Biochemist: The target is a MurR/RpiR family transcriptional regulator from Enterococcus, possibly just one domain, and the binder is a nanobody.

Target: MLFLTYDPQLNPTELEIYKYISHNIEKVPYMTIRELADEIHFSKTAIWRFCQKFECEGYTDFKFKLKNYLSERKKNSPTKIFR

Starting nanobody: EVQLVESGGGLVQPGGSLRLSCAASGSILSILIMAWYRQAPGKGRELVAGIDDDGVTDYADSVKGRFTISRDNAKNTLYLQMNSLRPEDTAVYYCAFLIQIDDYGNYKTYWGQGTLVTVSS

Predicted structure:
């Protein structure tokens, strides 16, 4: 899972959003919610609800956490972050 | 500083109707998404319906065809028309708005205090 603090249960829509973000993790922090919604063909509301399952108050907060994850990955090996 | 105030909750018999309102006050740049959530006793909070700034709507399967979400952007007000109410619709209903908080493209979710809807004979 992208965040290892807990393992949220994802419905099929949320799983698709998660898969896209996981495969495009360098790109997503620089996308607006509108750009992401258009790219993955889900509503902005669906993305907002997805972020709330990762204990984020919204997409802006979610992007901040992604940027922090990427910063920690560059400073340390990815295996150290996930161990 | 931004405050959301729900109204319109109450006690209604099965098959009845209610209209919920949620108005935002304070200094508001823009509101990207407005939504209704609900929480029944002992259950998690769930999305009931959402409407974004392009008018795209989302509904939970359990309310499709019975509930209609709408927004009035001039008044920063969100509505939920609830028809054909059922006992399982009993919950505290919360409005939530995703609001622009600065000129740098940052948004934050604001929550109302909740309004109780009870559907009982």
């Amino acid at each position: 899972m992208l965040f290892l603090t807990y393992d949220p249960q994802l419905n099929p829509t949320e799983l698709e959003i998660y898969k896209y973000i996981s495969h495009n993790i360098e790109k997503v922090p620089y996308m607006t919610i509108r750009e992401l919604a258009d790219e993955i063909h889900f509503s902005k509301t669906a993305i907002w609800r997805f972020c709330q399952k990762f204990e984020c108050e919204g997409y802006t907060d979610f992007k901040f956490k992604l940027k922090n994850y990427l910063s920690e990955r560059k400073k340390n090996s990815p295996t150290k972050i996930f161990r | 500083e931004v405050q959301l105030v729900e109204s319109g909750g109450g006690l209604v018999q099965p098959g009845g109707s209610l209209r919920l309102s949620c108005a935002a006050s304070g200094s508001i740049l823009s509101i990207l998404i407005m939504a209704w959530y609900r929480q029944a006793p002992g259950k998690g909070r769930e999305l009931v319906a959402g409407i974004d700034d392009d008018g795209v709507t989302d509904y939970a399967d359990s309310v499709k065809g019975r509930f209609t979400i709408s927004r009035d952007n001039a008044k920063n007000t969100l509505y939920l028309q609830m028809n054909s109410l059922r006992p399982e619709d009993t919950a505290v209903y919360y409005c939530a708005f995703l609001i622009q908080i600065d000129d740098y493209g940052n948004y934050k979710t604001y929550w109302g205090q909740g309004t109780l809807v009870t559907v009982s004979s």

Where is the site?

Structural biologist: It is mostly helical, including the target's Arg34, Lys44, Thr45, Trp48, Gln52 and Thr60, with Ser43 and Glu57 in loops. Nanobody numbering is sequential along the chain. All structures and outcomes here are model predictions, plausible but unverified.

Biochemist: With the starting nanobody as the reference, what about valine 56 to glycine and aspartate 58 to leucine, in CDR2?

Structural biologist: That variant scores far below the reference and has no reliable pose. Val56 only grazes the target's Ser43, whereas Asp58 hydrogen-bonds to it and rests against Thr45. Leucine cannot make that bond, which may contribute.

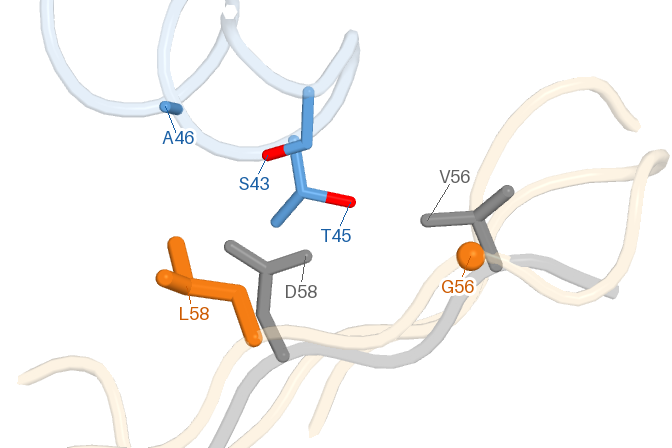
Aspartate 58 to leucine and valine 56 to glycine near target Ser43, Thr45 and Ala46, with old side chains gray, new ones orange and target residues blue. Throughout, dashed lines are the polar contacts of just the one model drawn; the description keeps to bonds found in a majority of the models.

Biochemist: Alanine 35 to methionine in CDR1, with aspartate 53 to tyrosine in CDR2?

Structural biologist: This is computed to be strongly unfavorable, and the placement becomes uncertain. Methionine may crowd the target's Trp48, which Ala35 touches, while tyrosine lacks the charge for Asp53's salt bridges to target Arg34 and Lys44.

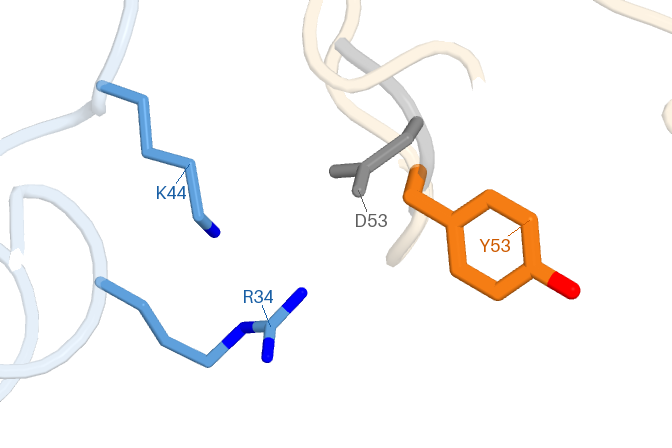
Aspartate 53 to tyrosine beside target Arg34 and Lys44.

Biochemist: Aspartate 58 to serine, plus glycine 105 to lysine and threonine 109 to valine in CDR3?

Structural biologist: These are predicted to destabilize the complex greatly, leaving no dependable pose. Thr109 hydrogen-bonds to the target's Trp48 and Glu57 backbone; valine has a similar shape but no hydroxyl. The accompanying substitutions could also matter.

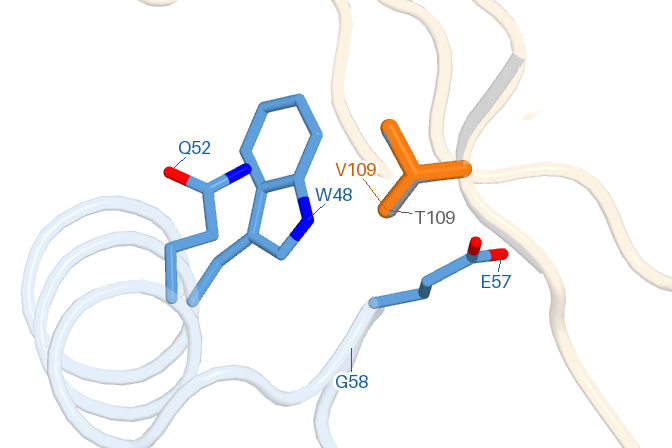
Threonine 109 to valine, overlaid on the reference pose, with target Trp48, Gln52 and Glu57.

Biochemist: Isoleucine 51 to histidine in CDR2, valine 56 to tyrosine and glycine 105 to tyrosine?

Structural biologist: The variant underperforms badly in silico, with no clear docking. The original residues only skim the target's Thr45, Ser43 and Thr60, respectively, so the new rings may be disturbing loop shape.

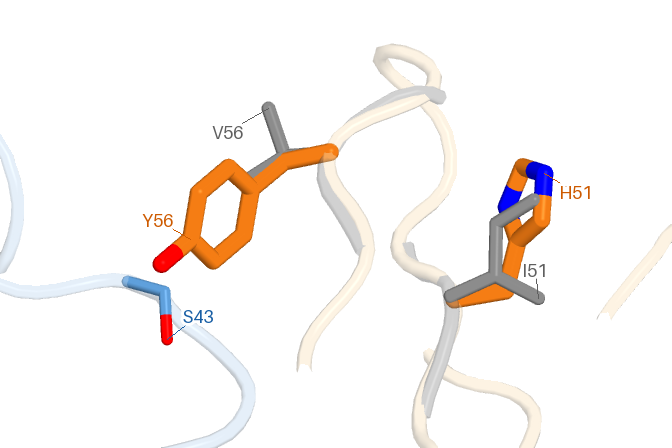
Valine 56 to tyrosine and isoleucine 51 to histidine, overlaid on the reference pose, with target Ser43.

Biochemist: Leucine 32 to glutamate in CDR1, with aspartate 103 to serine and tyrosine 104 to glycine in CDR3?

Structural biologist: That is predicted to be very harmful, and the pose is unresolved. Of these, only Leu32 steadily touches the target, at Lys44. Glutamate complements lysine's charge but may give up useful nonpolar contact.

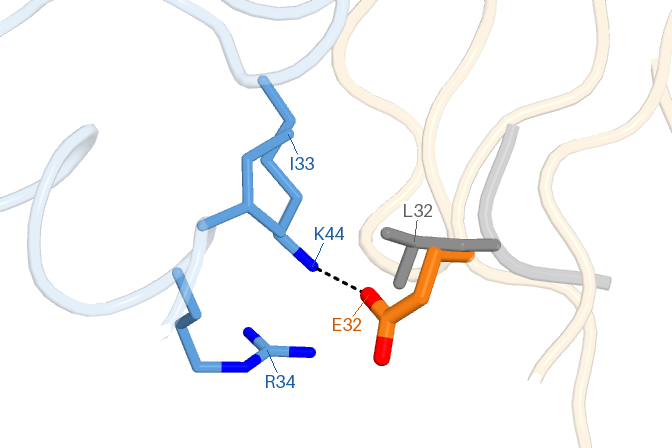
Leucine 32 to glutamate near target Ile33, Arg34 and Lys44.

Biochemist: Valine 56 to isoleucine and glycine 105 to asparagine?

Structural biologist: This pair scores above the reference and replaces it. Before and after, these positions merely brush the target's Ser43 and Thr60, respectively, so the contacts don't explain the gain.

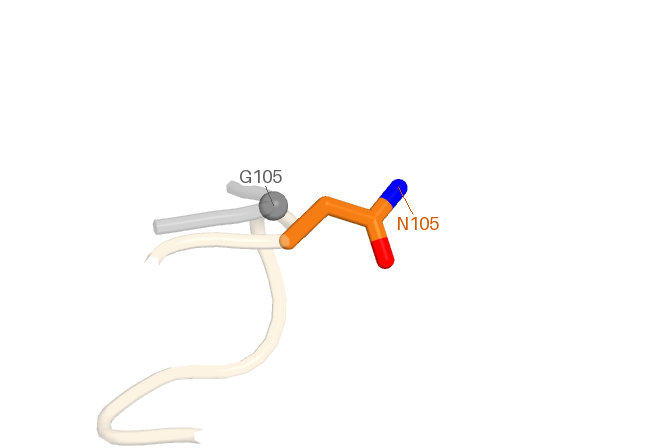
Glycine 105 to asparagine, with no target residue close enough to draw.

Biochemist: Leucine 29 to proline in CDR1 and glutamine 100 to arginine in CDR3?

Structural biologist: Together they are computed to be highly unfavorable, with no trustworthy placement. Neither original residue has a steady target contact. Proline restricts the backbone, so CDR1 distortion is one possibility.

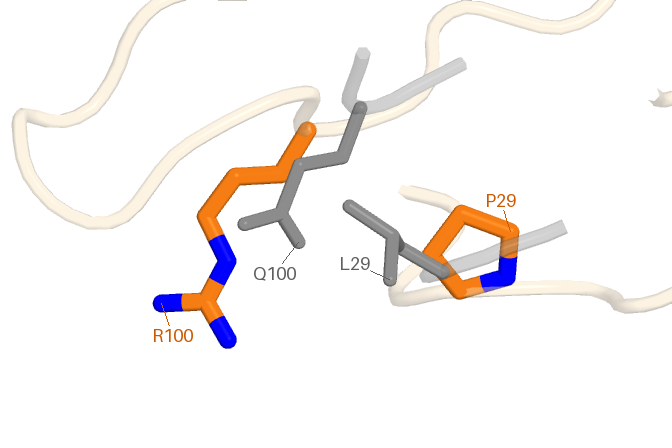
Leucine 29 to proline and glutamine 100 to arginine, with no target residue close enough to draw.

Biochemist: Isoleucine 51 to phenylalanine and asparagine 105 to serine?

Structural biologist: The variant falls far below the reference in score and lacks a settled pose. Both original residues only skim the target. Both variants with a ring at 51 fare poorly, hinting at limited room, though neither isolates it.

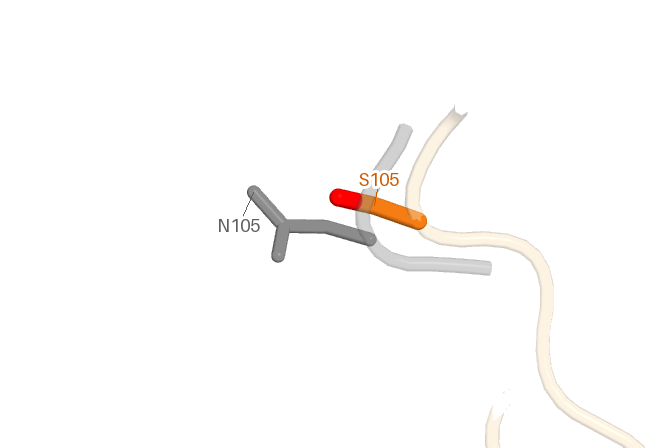
Asparagine 105 to serine, overlaid on the reference pose, with no target residue close enough to draw.

Biochemist: Leucine 32 and isoleucine 33 to glutamate in CDR1, with leucine 98 to histidine in CDR3?

Structural biologist: They are predicted to destabilize the complex severely, and docking is uncertain. The binder's Ile33 nestles against target Lys44, Thr45 and Trp48, and Leu98 also meets Trp48. Burying charge at 33 could be costly.

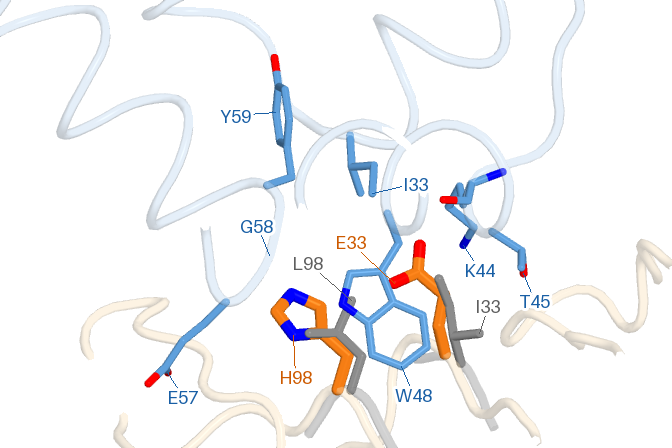
Isoleucine 33 to glutamate and leucine 98 to histidine near target Lys44, Thr45 and Trp48.

Biochemist: Aspartate 53 to glutamate and threonine 109 to asparagine?

Structural biologist: This underperforms by a wide margin in silico, without a credible pose. Charge and polarity survive, so geometry may matter, either in Asp53's salt bridges or in Thr109's hydrogen bonds around the target's Trp48.

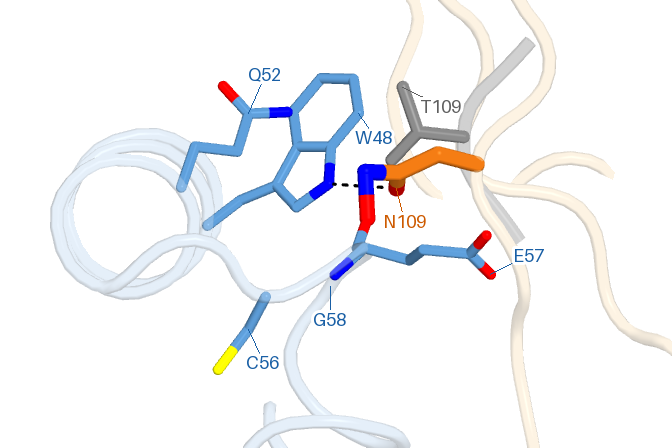
Threonine 109 to asparagine near target Trp48, Gln52 and Glu57.

Biochemist: Leucine 98 to methionine and asparagine 106 to leucine, both in CDR3?

Structural biologist: The pair is predicted to be very harmful. Met98 keeps contact with the target's Trp48 and adds Gly58, but Leu106 only grazes target Thr60, where Asn106 sits snugly. The binder's Tyr107 also loses its backbone hydrogen bond to Thr60, which may outweigh the added contact.

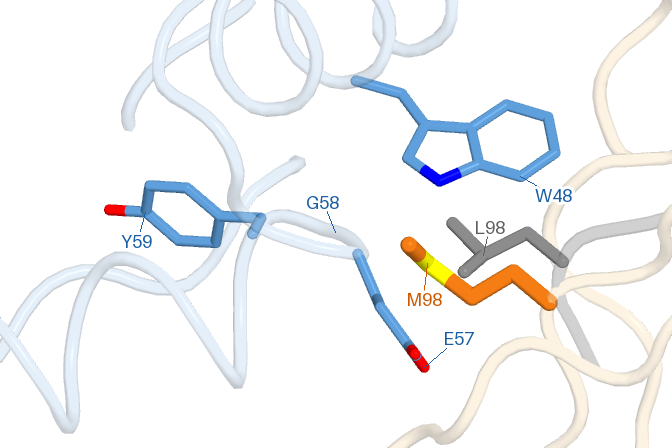
Leucine 98 to methionine near target Trp48, Glu57 and Gly58.

Biochemist: Isoleucine 33 to tryptophan, and tyrosine 107 to serine in CDR3?

Structural biologist: That is computed to be strongly unfavorable, with no firm placement. Tryptophan may be too bulky beside the target's Lys44, Thr45 and Trp48. Serine could still bond to target Thr60 through its backbone, but might support the loop less well.

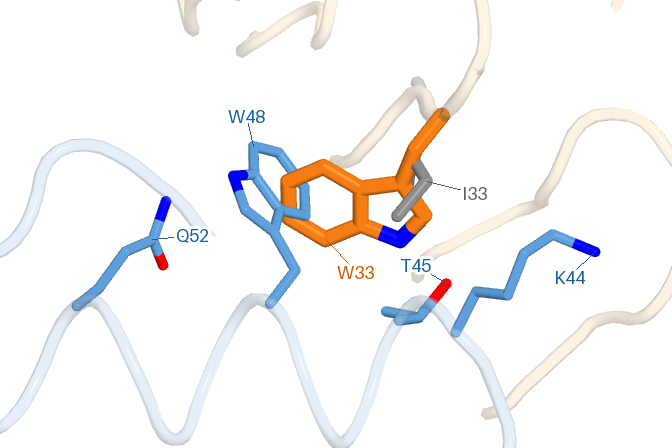
Isoleucine 33 to tryptophan, overlaid on the reference pose, with target Lys44, Thr45 and Trp48.

Biochemist: Isoleucine 56 to lysine and aspartate 58 to tyrosine?

Structural biologist: It scores far below the reference, and its orientation is unclear. Tyrosine may not reproduce Asp58's compact hydrogen bond to the target's Ser43, and lysine brings positive charge toward an already basic surface.

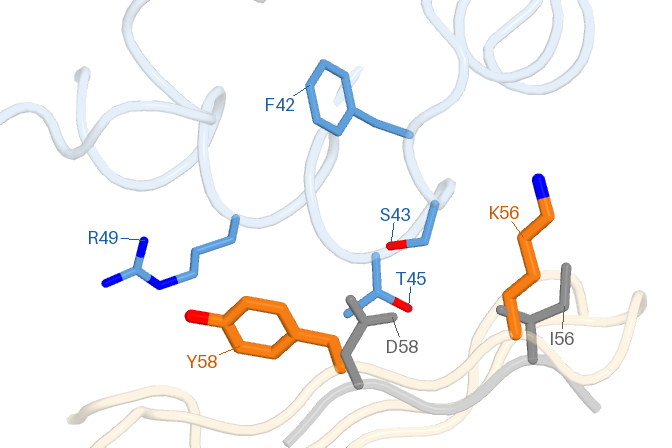
Aspartate 58 to tyrosine and isoleucine 56 to lysine near target Ser43, Thr45 and Arg49.

Biochemist: Glycine 50 to lysine, aspartate 52 to serine and aspartate 58 to isoleucine, all in CDR2?

Structural biologist: These are predicted to destabilize the complex greatly, with no convincing pose. Serine cannot form Asp52's salt bridge to target Lys44, nor isoleucine Asp58's hydrogen bond. Lysine also adds bulk where Gly50 skims target Thr45.

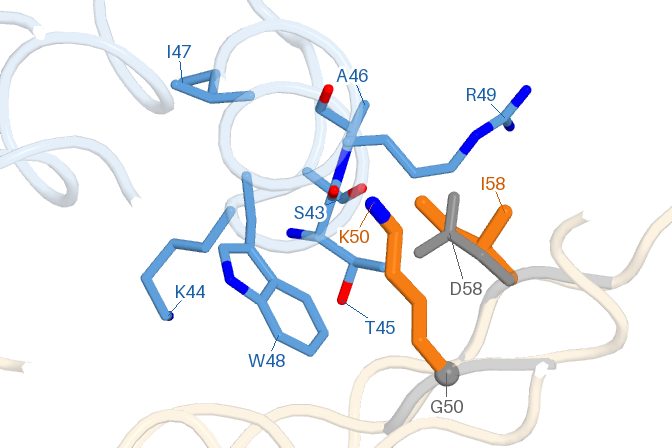
Aspartate 58 to isoleucine and glycine 50 to lysine, overlaid on the reference pose, with target Ser43, Lys44 and Thr45.

Biochemist: Isoleucine 31 to valine in CDR1, leucine 98 to asparagine and glutamine 100 to arginine?

Structural biologist: This greatly outperforms the reference in silico and takes its place. Positions 31 and 100 still have no steady target contact, and Asn98, like leucine, lies against the target's Trp48. The binder's Leu32 gains contact with target Ile33, and Thr109 adds hydrogen bonds to target Glu57, so the effect may be indirect. Arg100 is tolerated here, making Pro29 the likelier problem earlier.

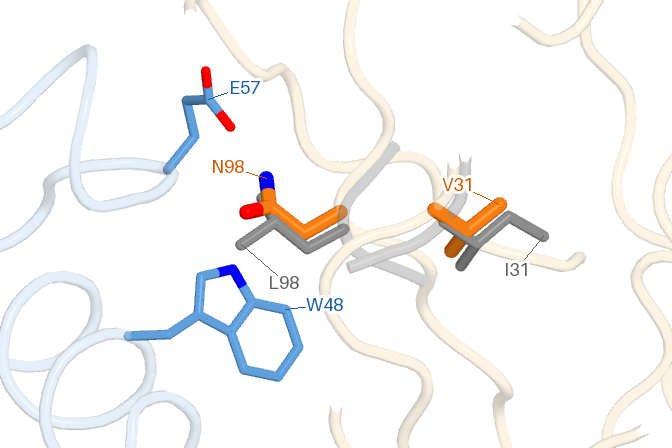
Leucine 98 to asparagine and isoleucine 31 to valine, with target Trp48 and Glu57.

Biochemist: Asparagine 98 back to leucine and asparagine 105 back to glycine?

Structural biologist: That is predicted to be very harmful. Leu98 still meets the target's Trp48, but the binder's framework Tyr37 loses its contact there, and Thr109 loses its added bonds to target Glu57. Gly105 brushes target Thr60 but no longer Thr32. Either reversal could be responsible.

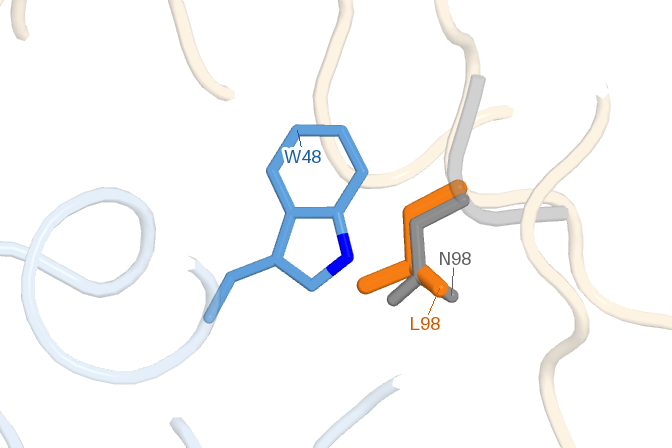
Asparagine 98 to leucine beside target Trp48.

Biochemist: Isoleucine 56 to valine, asparagine 98 to aspartate and asparagine 105 to glycine?

Structural biologist: This is computed to be favorable and becomes the reference. Asp98 stays against the target's Trp48 and positions 56 and 105 remain peripheral, while Thr109 loses its added Glu57 bonds, so these contacts don't explain the gain. Gly105 appears here too, which points toward Leu98 as the preceding variant's weakness.

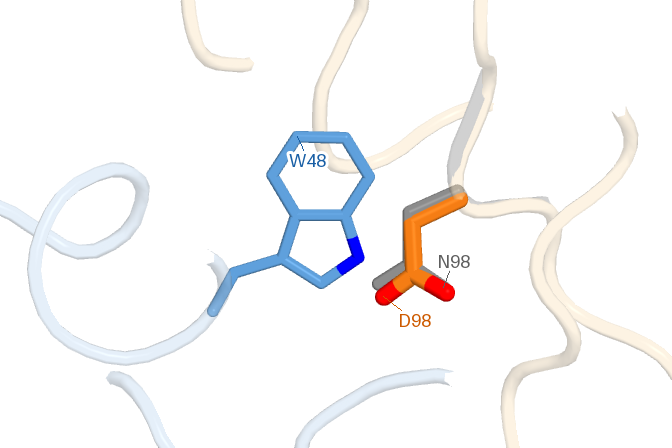
Asparagine 98 to aspartate beside target Trp48.

Biochemist: Which design is best overall?

Structural biologist: That one, which scores far above the start and has a confidently predicted interface. It retains isoleucine 31 to valine, leucine 98 to aspartate and glutamine 100 to arginine.

Final nanobody: EVQLVESGGGLVQPGGSLRLSCAASGSILSVLIMAWYRQAPGKGRELVAGIDDDGVTDYADSVKGRFTISRDNAKNTLYLQMNSLRPEDTAVYYCAFDIRIDDYGNYKTYWGQGTLVTVSS

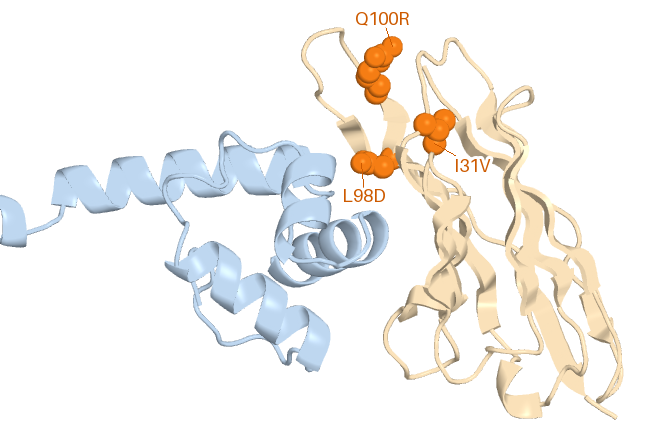
The final complex, target pale blue and binder pale orange, with side chains that differ from the start as orange spheres.

Biochemist: What does this target want from a binder?

Structural biologist: The predictions favor surrounding the target's Trp48 with the binder's Ile33, small alanines at 35 and 96, Tyr37, a hydroxyl-bearing Thr109, and a short polar aspartate or asparagine at 98. The binder's Leu32 and Leu47 supply nonpolar contact with target Lys44 and Arg49, and Tyr37 hydrogen-bonds to target Gln52.

They also favor an acidic CDR2, with Asp53 and Asp54 pairing with target Arg34 and Lys44, Asp52 against Lys44, and Asp58 bonding to target Ser43. In CDR3, Asn106 and the Tyr107 backbone hold target Thr60, while Lys108 forms a salt bridge with target Glu57.

The changes to avoid appear to be bulk at binder positions 33, 35, 50 and 51, acids at 32 and 33, proline at 29, and replacing Asp53, Asp58, Asn106 or Thr109. Every variant combines substitutions, so each individual preference remains an inference.